# A nanobody against arsenate reductase

The target is arsenate reductase from Alphaproteobacteria.

Target sequence: MRLFGLKNCDTCRKALKSLPDARFIDVRSDGVPEELLVSALDQFGDALLNTRSTTWRGLDQNERAEPPLDLLKKHPTLMKRPLIESHDGQLFLGWTAEVRSALNVDRATTDQARRPMIRSTESGPAPLTTMMSSTVIHSRR

Starting nanobody: QVQLVESGGGLVQAGGSLRLSCAASGFTISKYPKYWYRQAPGKEREWVAAIYGSDGTTEYADSVKGRFTISRDNAKNTVYLQMNSLKPEDTAVYYCYVGIARGYWGQGTQVTVSA

Backbone model:
Amino acid sequence: MRLFGLKNCDTCRKALKSLPDARFIDVRSDGVPEELLVSALDQFGDALLNTRSTTWRGLDQNERAEPPLDLLKKHPTLMKRPLIESHDGQLFLGWTAEVRSALNVDRATTDQARRPMIRSTESGPAPLTTMMSSTVIHSRR
Amino acid sequence: QVQLVESGGGLVQAGGSLRLSCAASGFTISKYPKYWYRQAPGKEREWVAAIYGSDGTTEYADSVKGRFTISRDNAKNTVYLQMNSLKPEDTAVYYCYVGIARGYWGQGTQVTVSA
Repeated sequence: MRLFGLKNCDTCRKALKSLPDARFIDVRSDGVPEELLVSALDQFGDALLNTRSTTWRGLDQNERAEPPLDLLKKHPTLMKRPLIESHDGQLFLGWTAEVRSALNVDRATTDQARRPMIRSTESGPAPLTTMMSSTVIHSRR
Repeated sequence: QVQLVESGGGLVQAGGSLRLSCAASGFTISKYPKYWYRQAPGKEREWVAAIYGSDGTTEYADSVKGRFTISRDNAKNTVYLQMNSLKPEDTAVYYCYVGIARGYWGQGTQVTVSA
């Protein structure tokens, strides 16, 4: 699992605390692989672009008109963050409730029962002889 | 196969109006940024307008702001450029561009504005 973001991004740090298997990739120093940007643009469209950033506001008109792939390669900080690649290659953008649910964040433990596993072993229901003639039961329960 | 087909260009007198259309086929363009560019004779291709898929926000070059309107019809998989108060300086080939990763260009449509 890879998490692409910035060192000073609070949302990225919150996500990393909840994702012990994630490796942090600093997009400012390491960039984002081109094939990953292609996949992210295909999946998220222009929702991937942070047009409210100071980086965007500092671009001139010619730079803003460049293809989104070229723009993100030149200015990695224009990518919305975090961008999360799961180990099966699925992509997630941001740290919303939907993203946390899809990544199974806040699950208790995933690998062990903490309680004794009696196999439902009460697999033997009580014999019915009893009774039924007296209790009744019916039916209730 | 992605294809962008532009239409609506032609000859118009200064002060007139034209509406350009760009119909896309081969994929859905709704979530991607859509652009109009133009290229006048002897000049570099320049950006004119953008509409973003995620929130429908529009942006315009200063030279066309207040006169041109970019819009979209997602049901028709089409982007439009309404050009009002046309000037001879608006004479160019107009190109539709849809920015996925590397983007796709239309063939262009000629707009000629006579004095």

Every structure and binding effect described here is computed rather than measured.

## CDR3 and position 32 of CDR1

The first mutant, R102Y in CDR3 (numbered sequentially along the chain), is predicted to boost binding. Arg102 only grazes the target's Val38 and Pro67, whereas Tyr102 rests against target Leu69 and hydrogen-bonds to Glu34. A ring with a polar tip plausibly suits this hydrophobic patch with an acidic neighbor. The mutant becomes the incumbent, the best design so far and the basis for the next mutation.

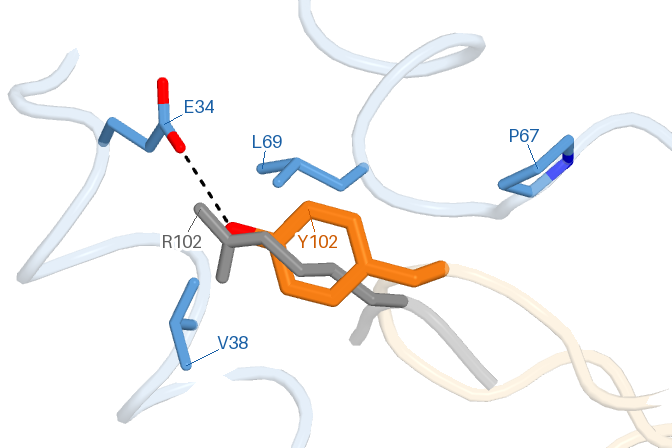
R102Y, with the old side chain in gray, the new one in orange, and target Glu34, Val38, Pro67 and Leu69 in blue. Dashes in these pictures mark polar contacts in a single prediction; some don't hold up in repeat predictions, and the text doesn't count them.

G99N, also in CDR3, gives a poorer predicted binder and is dropped. Gly99 lightly brushes target Pro68. Asn99 lies against that proline and hydrogen-bonds to the backbone of target Ala65 and Glu66, but the nanobody shifts its position. Making room for the side chain may cost more than the new bonds return.

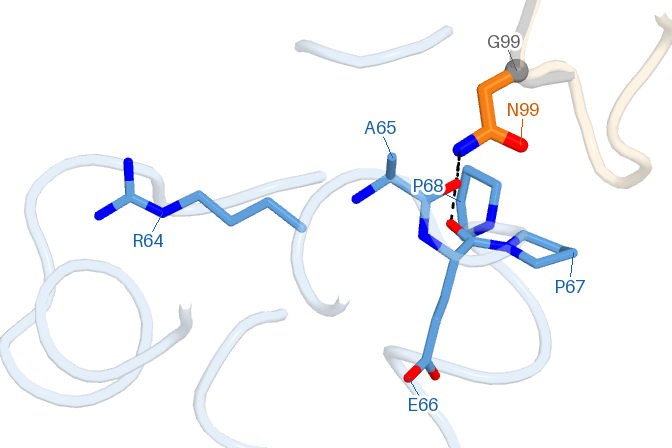
G99N near target Arg64 through Pro68, with the old binder laid onto the new pose.

Combining Y32K in CDR1 with Y102I is predicted to be severely damaging. In the incumbent, Tyr32 covers target Gly45 and hydrogen-bonds to the backbone of Asp42, while Tyr102 engages target Glu34 and Leu69. With both rings gone, the nanobody cannot be placed reliably on the target, and neither mutation can be blamed alone.

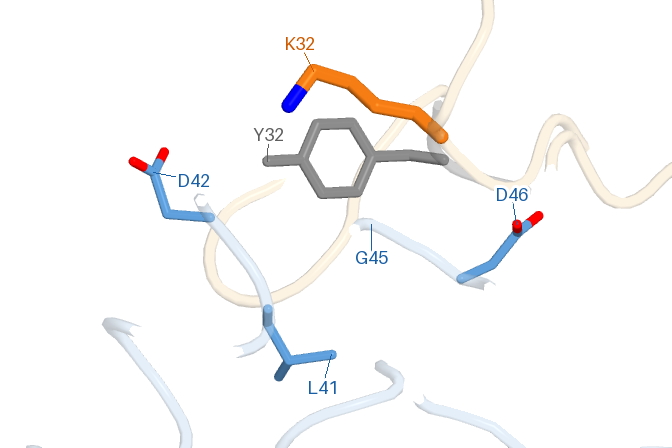
Y32K with target Leu41, Asp42, Gly45 and Asp46.

With Y102F, computed binding goes down. Removing the hydroxyl removes the hydrogen bond to target Glu34, and the ring leaves Leu69 for glancing contact with target Pro67 and His138. In this background, the hydroxyl may help hold the ring in place.

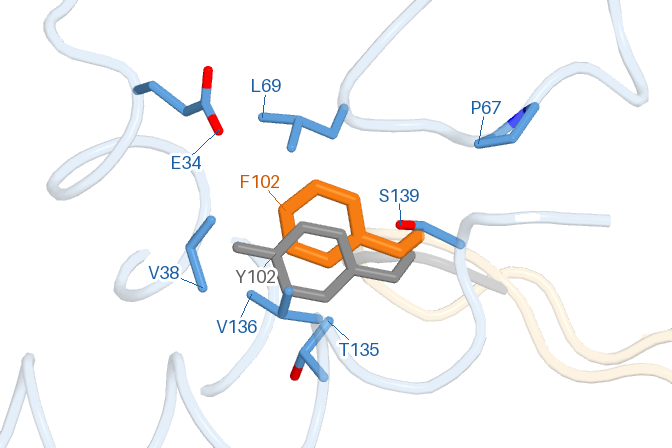
Y102F near target Glu34, Val38, Pro67 and Leu69, with the old binder laid onto the new pose.

Y102W is predicted to destabilize the complex. Trp102 gives up the tyrosine's contacts with target Glu34 and Leu69 and finds no lasting partner. The binder's Ala101 gains contact with target Val38, but Tyr32 loses its bond to the target's Asp42 backbone. The larger ring seems to fit poorly, and Tyr102 stays.

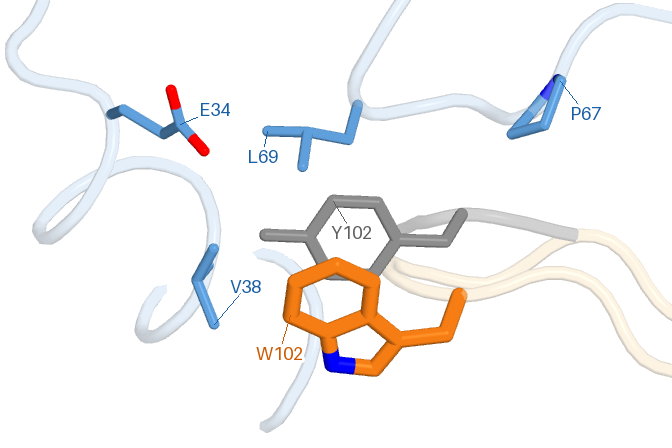
Y102W with target Glu34, Val38, Pro67 and Leu69.

## Positions across the three CDRs

The CDR2 mutation G53Q is predicted to diminish binding sharply. Gly53 hydrogen-bonds through its backbone to target Asp46, and the mutant yields no trustworthy model of the complex. Glycine takes little space and permits unusual backbone angles, either of which may help this loop approach the aspartate.

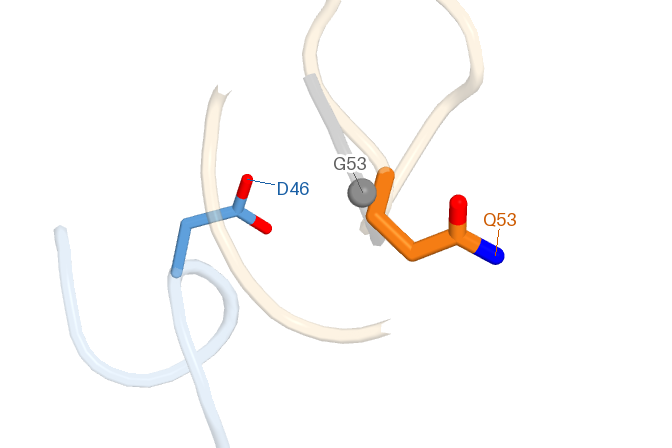
G53Q beside target Asp46, with the mutant laid onto the earlier design's pose.

I100T in CDR3 is predicted to be advantageous and joins the incumbent. Both side chains merely skim target Pro68, so the differences lie elsewhere: binder Ala101 now nestles against target Val38 and Leu41, and framework Tyr37 against target Ala65. The smaller, more polar threonine may act indirectly, letting the loop settle more closely.

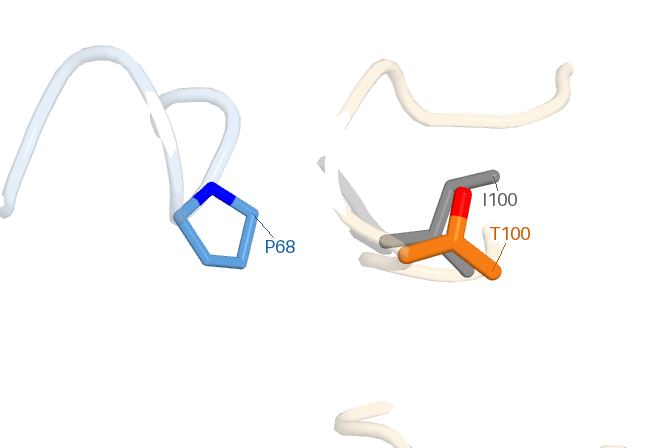
I100T beside target Pro68.

I29F in CDR1 makes a poorer predicted binder and is set aside. Neither residue keeps in contact with the target, yet the binder's Lys31 loses its hydrogen bond to the backbone of target Gln43. The bulkier ring may disturb CDR1 from within.

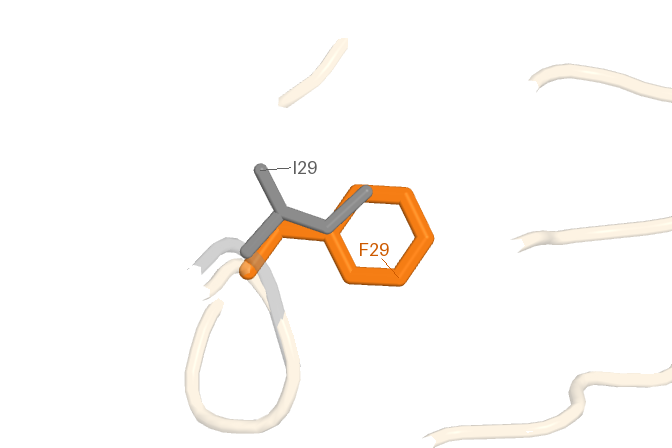
I29F, with no target residue close enough to be drawn.

## CDR1 and CDR3 side by side

Together, P33R in CDR1 and G99F in CDR3 are predicted to destabilize the complex greatly. Pro33 leans on target Asp46; Arg33 keeps that contact, adds a backbone hydrogen bond to it and reaches target Trp56. Phe99 presses against target Leu49, Pro68 and Leu71, where glycine hardly met Pro68. Binder Tyr32 also gains a bond to target Asp42, while Ser54 loses touch with target Ala47. These mostly richer contacts do not explain the result, and the pair is discarded.

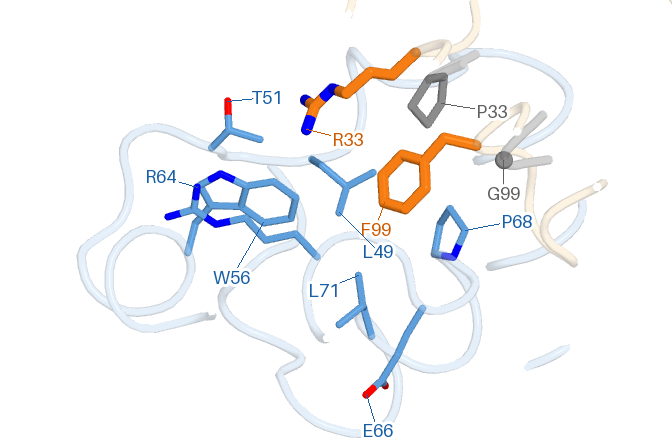
G99F and P33R among target Leu49, Trp56, Arg64, Pro68 and Leu71.

Pairing Y35M in CDR1 with Y102F is predicted to stabilize the complex, and both mutations are carried forward. Tyr35 bonds to the backbone of target Arg64 and lies against Ala65, whereas Met35 only brushes them. Tyr102, which by now sits against target Val38 and Leu69 without the Glu34 bond, becomes a phenylalanine that grazes Pro67 and Leu69.

The gain appears at the binder's Tyr97, which now meets target Ala65 and hydrogen-bonds to its backbone. A slimmer residue at 35 may make room for this. However, Y35M is not tested alone, and Y102F alone lowers computed binding in an earlier background, so the credit belongs to the pair.

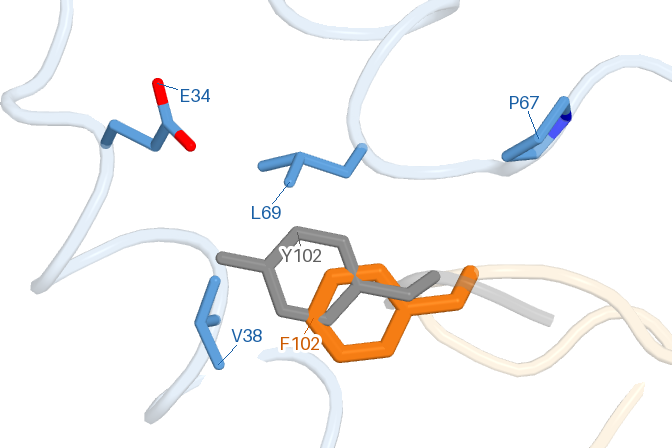
Y102F with target Glu34, Val38, Pro67 and Leu69.

G99I sends computed binding steeply down. Ile99 makes fuller contact with target Pro68 than glycine does, which does not itself account for the loss. Since polar asparagine and hydrophobic isoleucine both fare poorly, the position probably needs glycine's small size or flexibility.

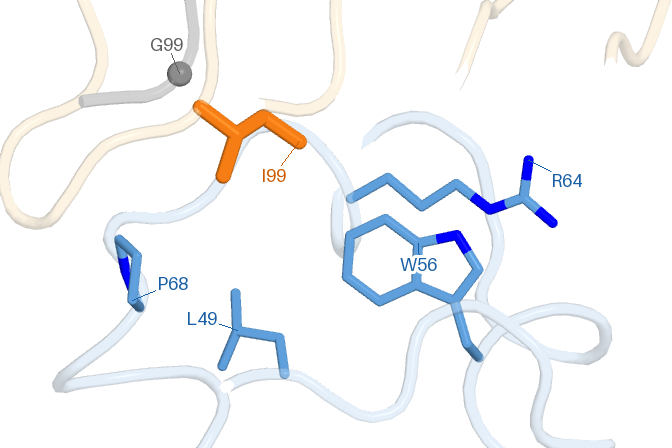
G99I among target Leu49, Trp56, Arg64 and Pro68.

P33R on its own gives a better predicted binder, which becomes the incumbent. Where proline simply rests on target Asp46, Arg33 also bonds to it through its own backbone, lies against target Trp56 and hydrogen-bonds to the backbone of Arg64. That long reach apparently outweighs the loss of binder Lys31's bond to target Gln43, Tyr52's contact with target Trp56 and Ser54's packing against target Asp46. It also points to G99F as the burden in the earlier pair, although the background has since changed.

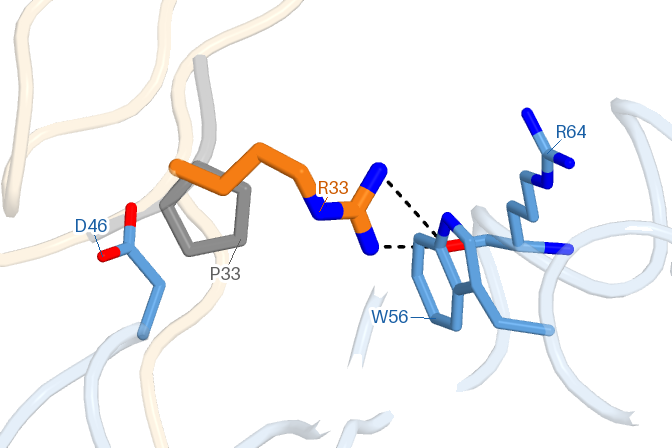
P33R with target Asp46, Trp56 and Arg64.

Y32I is predicted to be highly damaging. Tyr32 lies over target Gly45, while Ile32 manages only faint contact with target Asp46. The neighboring binder residue Lys31 recovers its bond to the target's Gln43 backbone, but loses its hold on Asp42 and Gly45. A flat ring likely covers the exposed backbone at a glycine better than a branched side chain can, and Tyr32 is retained.

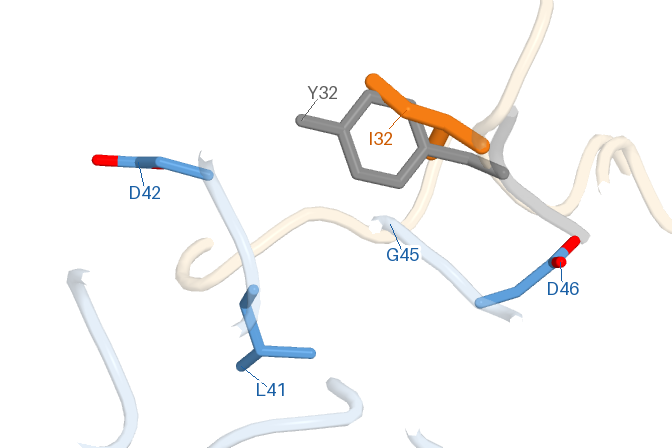
Y32I with target Leu41, Asp42, Gly45 and Asp46.

## CDR2 and position 100 of CDR3

S54H in CDR2 is predicted to be tolerated, with essentially no change in binding. Like serine, histidine hydrogen-bonds to target Asp46 through both backbone and side chain, and touches Ala47. Its extra packing against the aspartate brings no evident benefit, so the incumbent keeps Ser54.

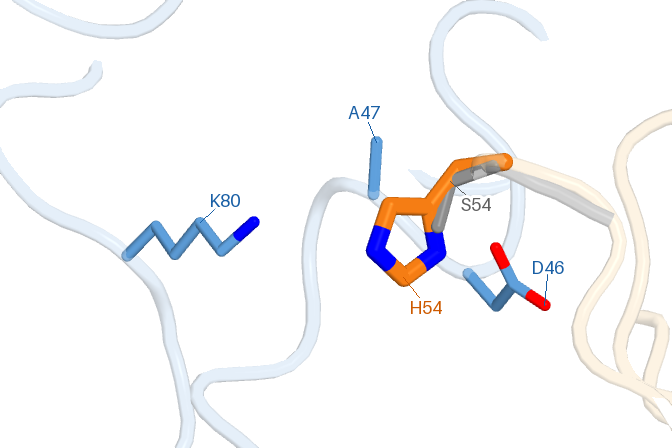
S54H with target Asp46, Ala47 and Lys80.

G53R is predicted to diminish binding. Arg53 preserves the backbone hydrogen bond to target Asp46, but the binder's Tyr52 no longer rests on that residue. Placing a positive charge near the aspartate produces no salt bridge in the model. As with glutamine, a side chain here may distort the loop, and Gly53 stays.

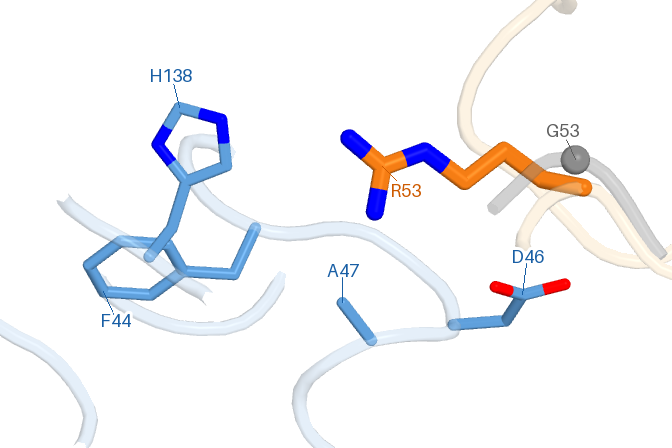
G53R with target Phe44, Asp46, Ala47 and His138.

With T100I, which restores the starting CDR3 residue, computed binding goes down. Either side chain again only skims target Pro68. Binder Lys31 gains contact and a hydrogen bond with target Gln43, and Tyr32 bonds to the target's Leu41 backbone, but Phe102 parts from target Val38. In both directions of this swap, threonine goes with better CDR3 packing at Val38, which supports an indirect role.

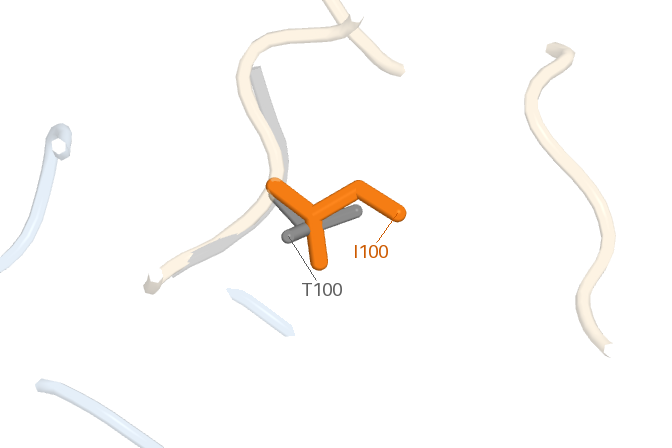
T100I, with no target residue near enough to be drawn.

## The whole interface

The best design overall carries P33R, Y35M, I100T and R102F, the last by way of tyrosine. It is a far better predicted binder than the starting nanobody, and its interface is modelled with confidence.

Final nanobody: QVQLVESGGGLVQAGGSLRLSCAASGFTISKYRKMWYRQAPGKEREWVAAIYGSDGTTEYADSVKGRFTISRDNAKNTVYLQMNSLKPEDTAVYYCYVGTAFGYWGQGTQVTVSA

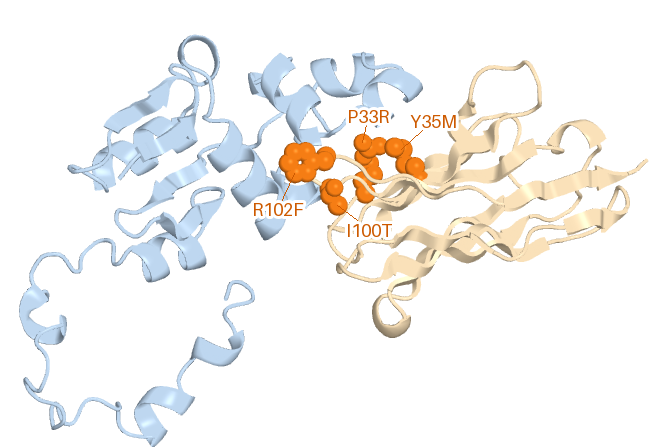
The final complex, with the target in pale blue, the binder in pale orange and side chains that differ from the start as orange spheres.

The predictions favor a binder that surrounds target Asp46 with hydrogen bonds, largely from the backbone of its own Lys31, Arg33, Gly53 and Ser54. They prefer tyrosine at 32 over target Gly45, and a long arginine at 33 that reaches target Trp56 and Arg64. Position 54 accepts either serine or histidine as a hydrogen-bonding side chain.

Around target Ala65, the favored binder offers Met35, Tyr37, Tyr97 and Trp105, with the tyrosines bonding to the target backbone. Its Ala101 and Phe102 cover the hydrophobic patch of target Val38, Leu41 and Leu69, apparently helped by threonine at 100. Position 102 does best with a single aromatic ring: tyrosine in the early background, or phenylalanine when introduced with Met35.

The predictions argue against replacing Gly53 or Gly99, removing the ring at 32, or installing phenylalanine at 29 or tryptophan at 102. On this target, added contacts seem to help only when the loops can accommodate them.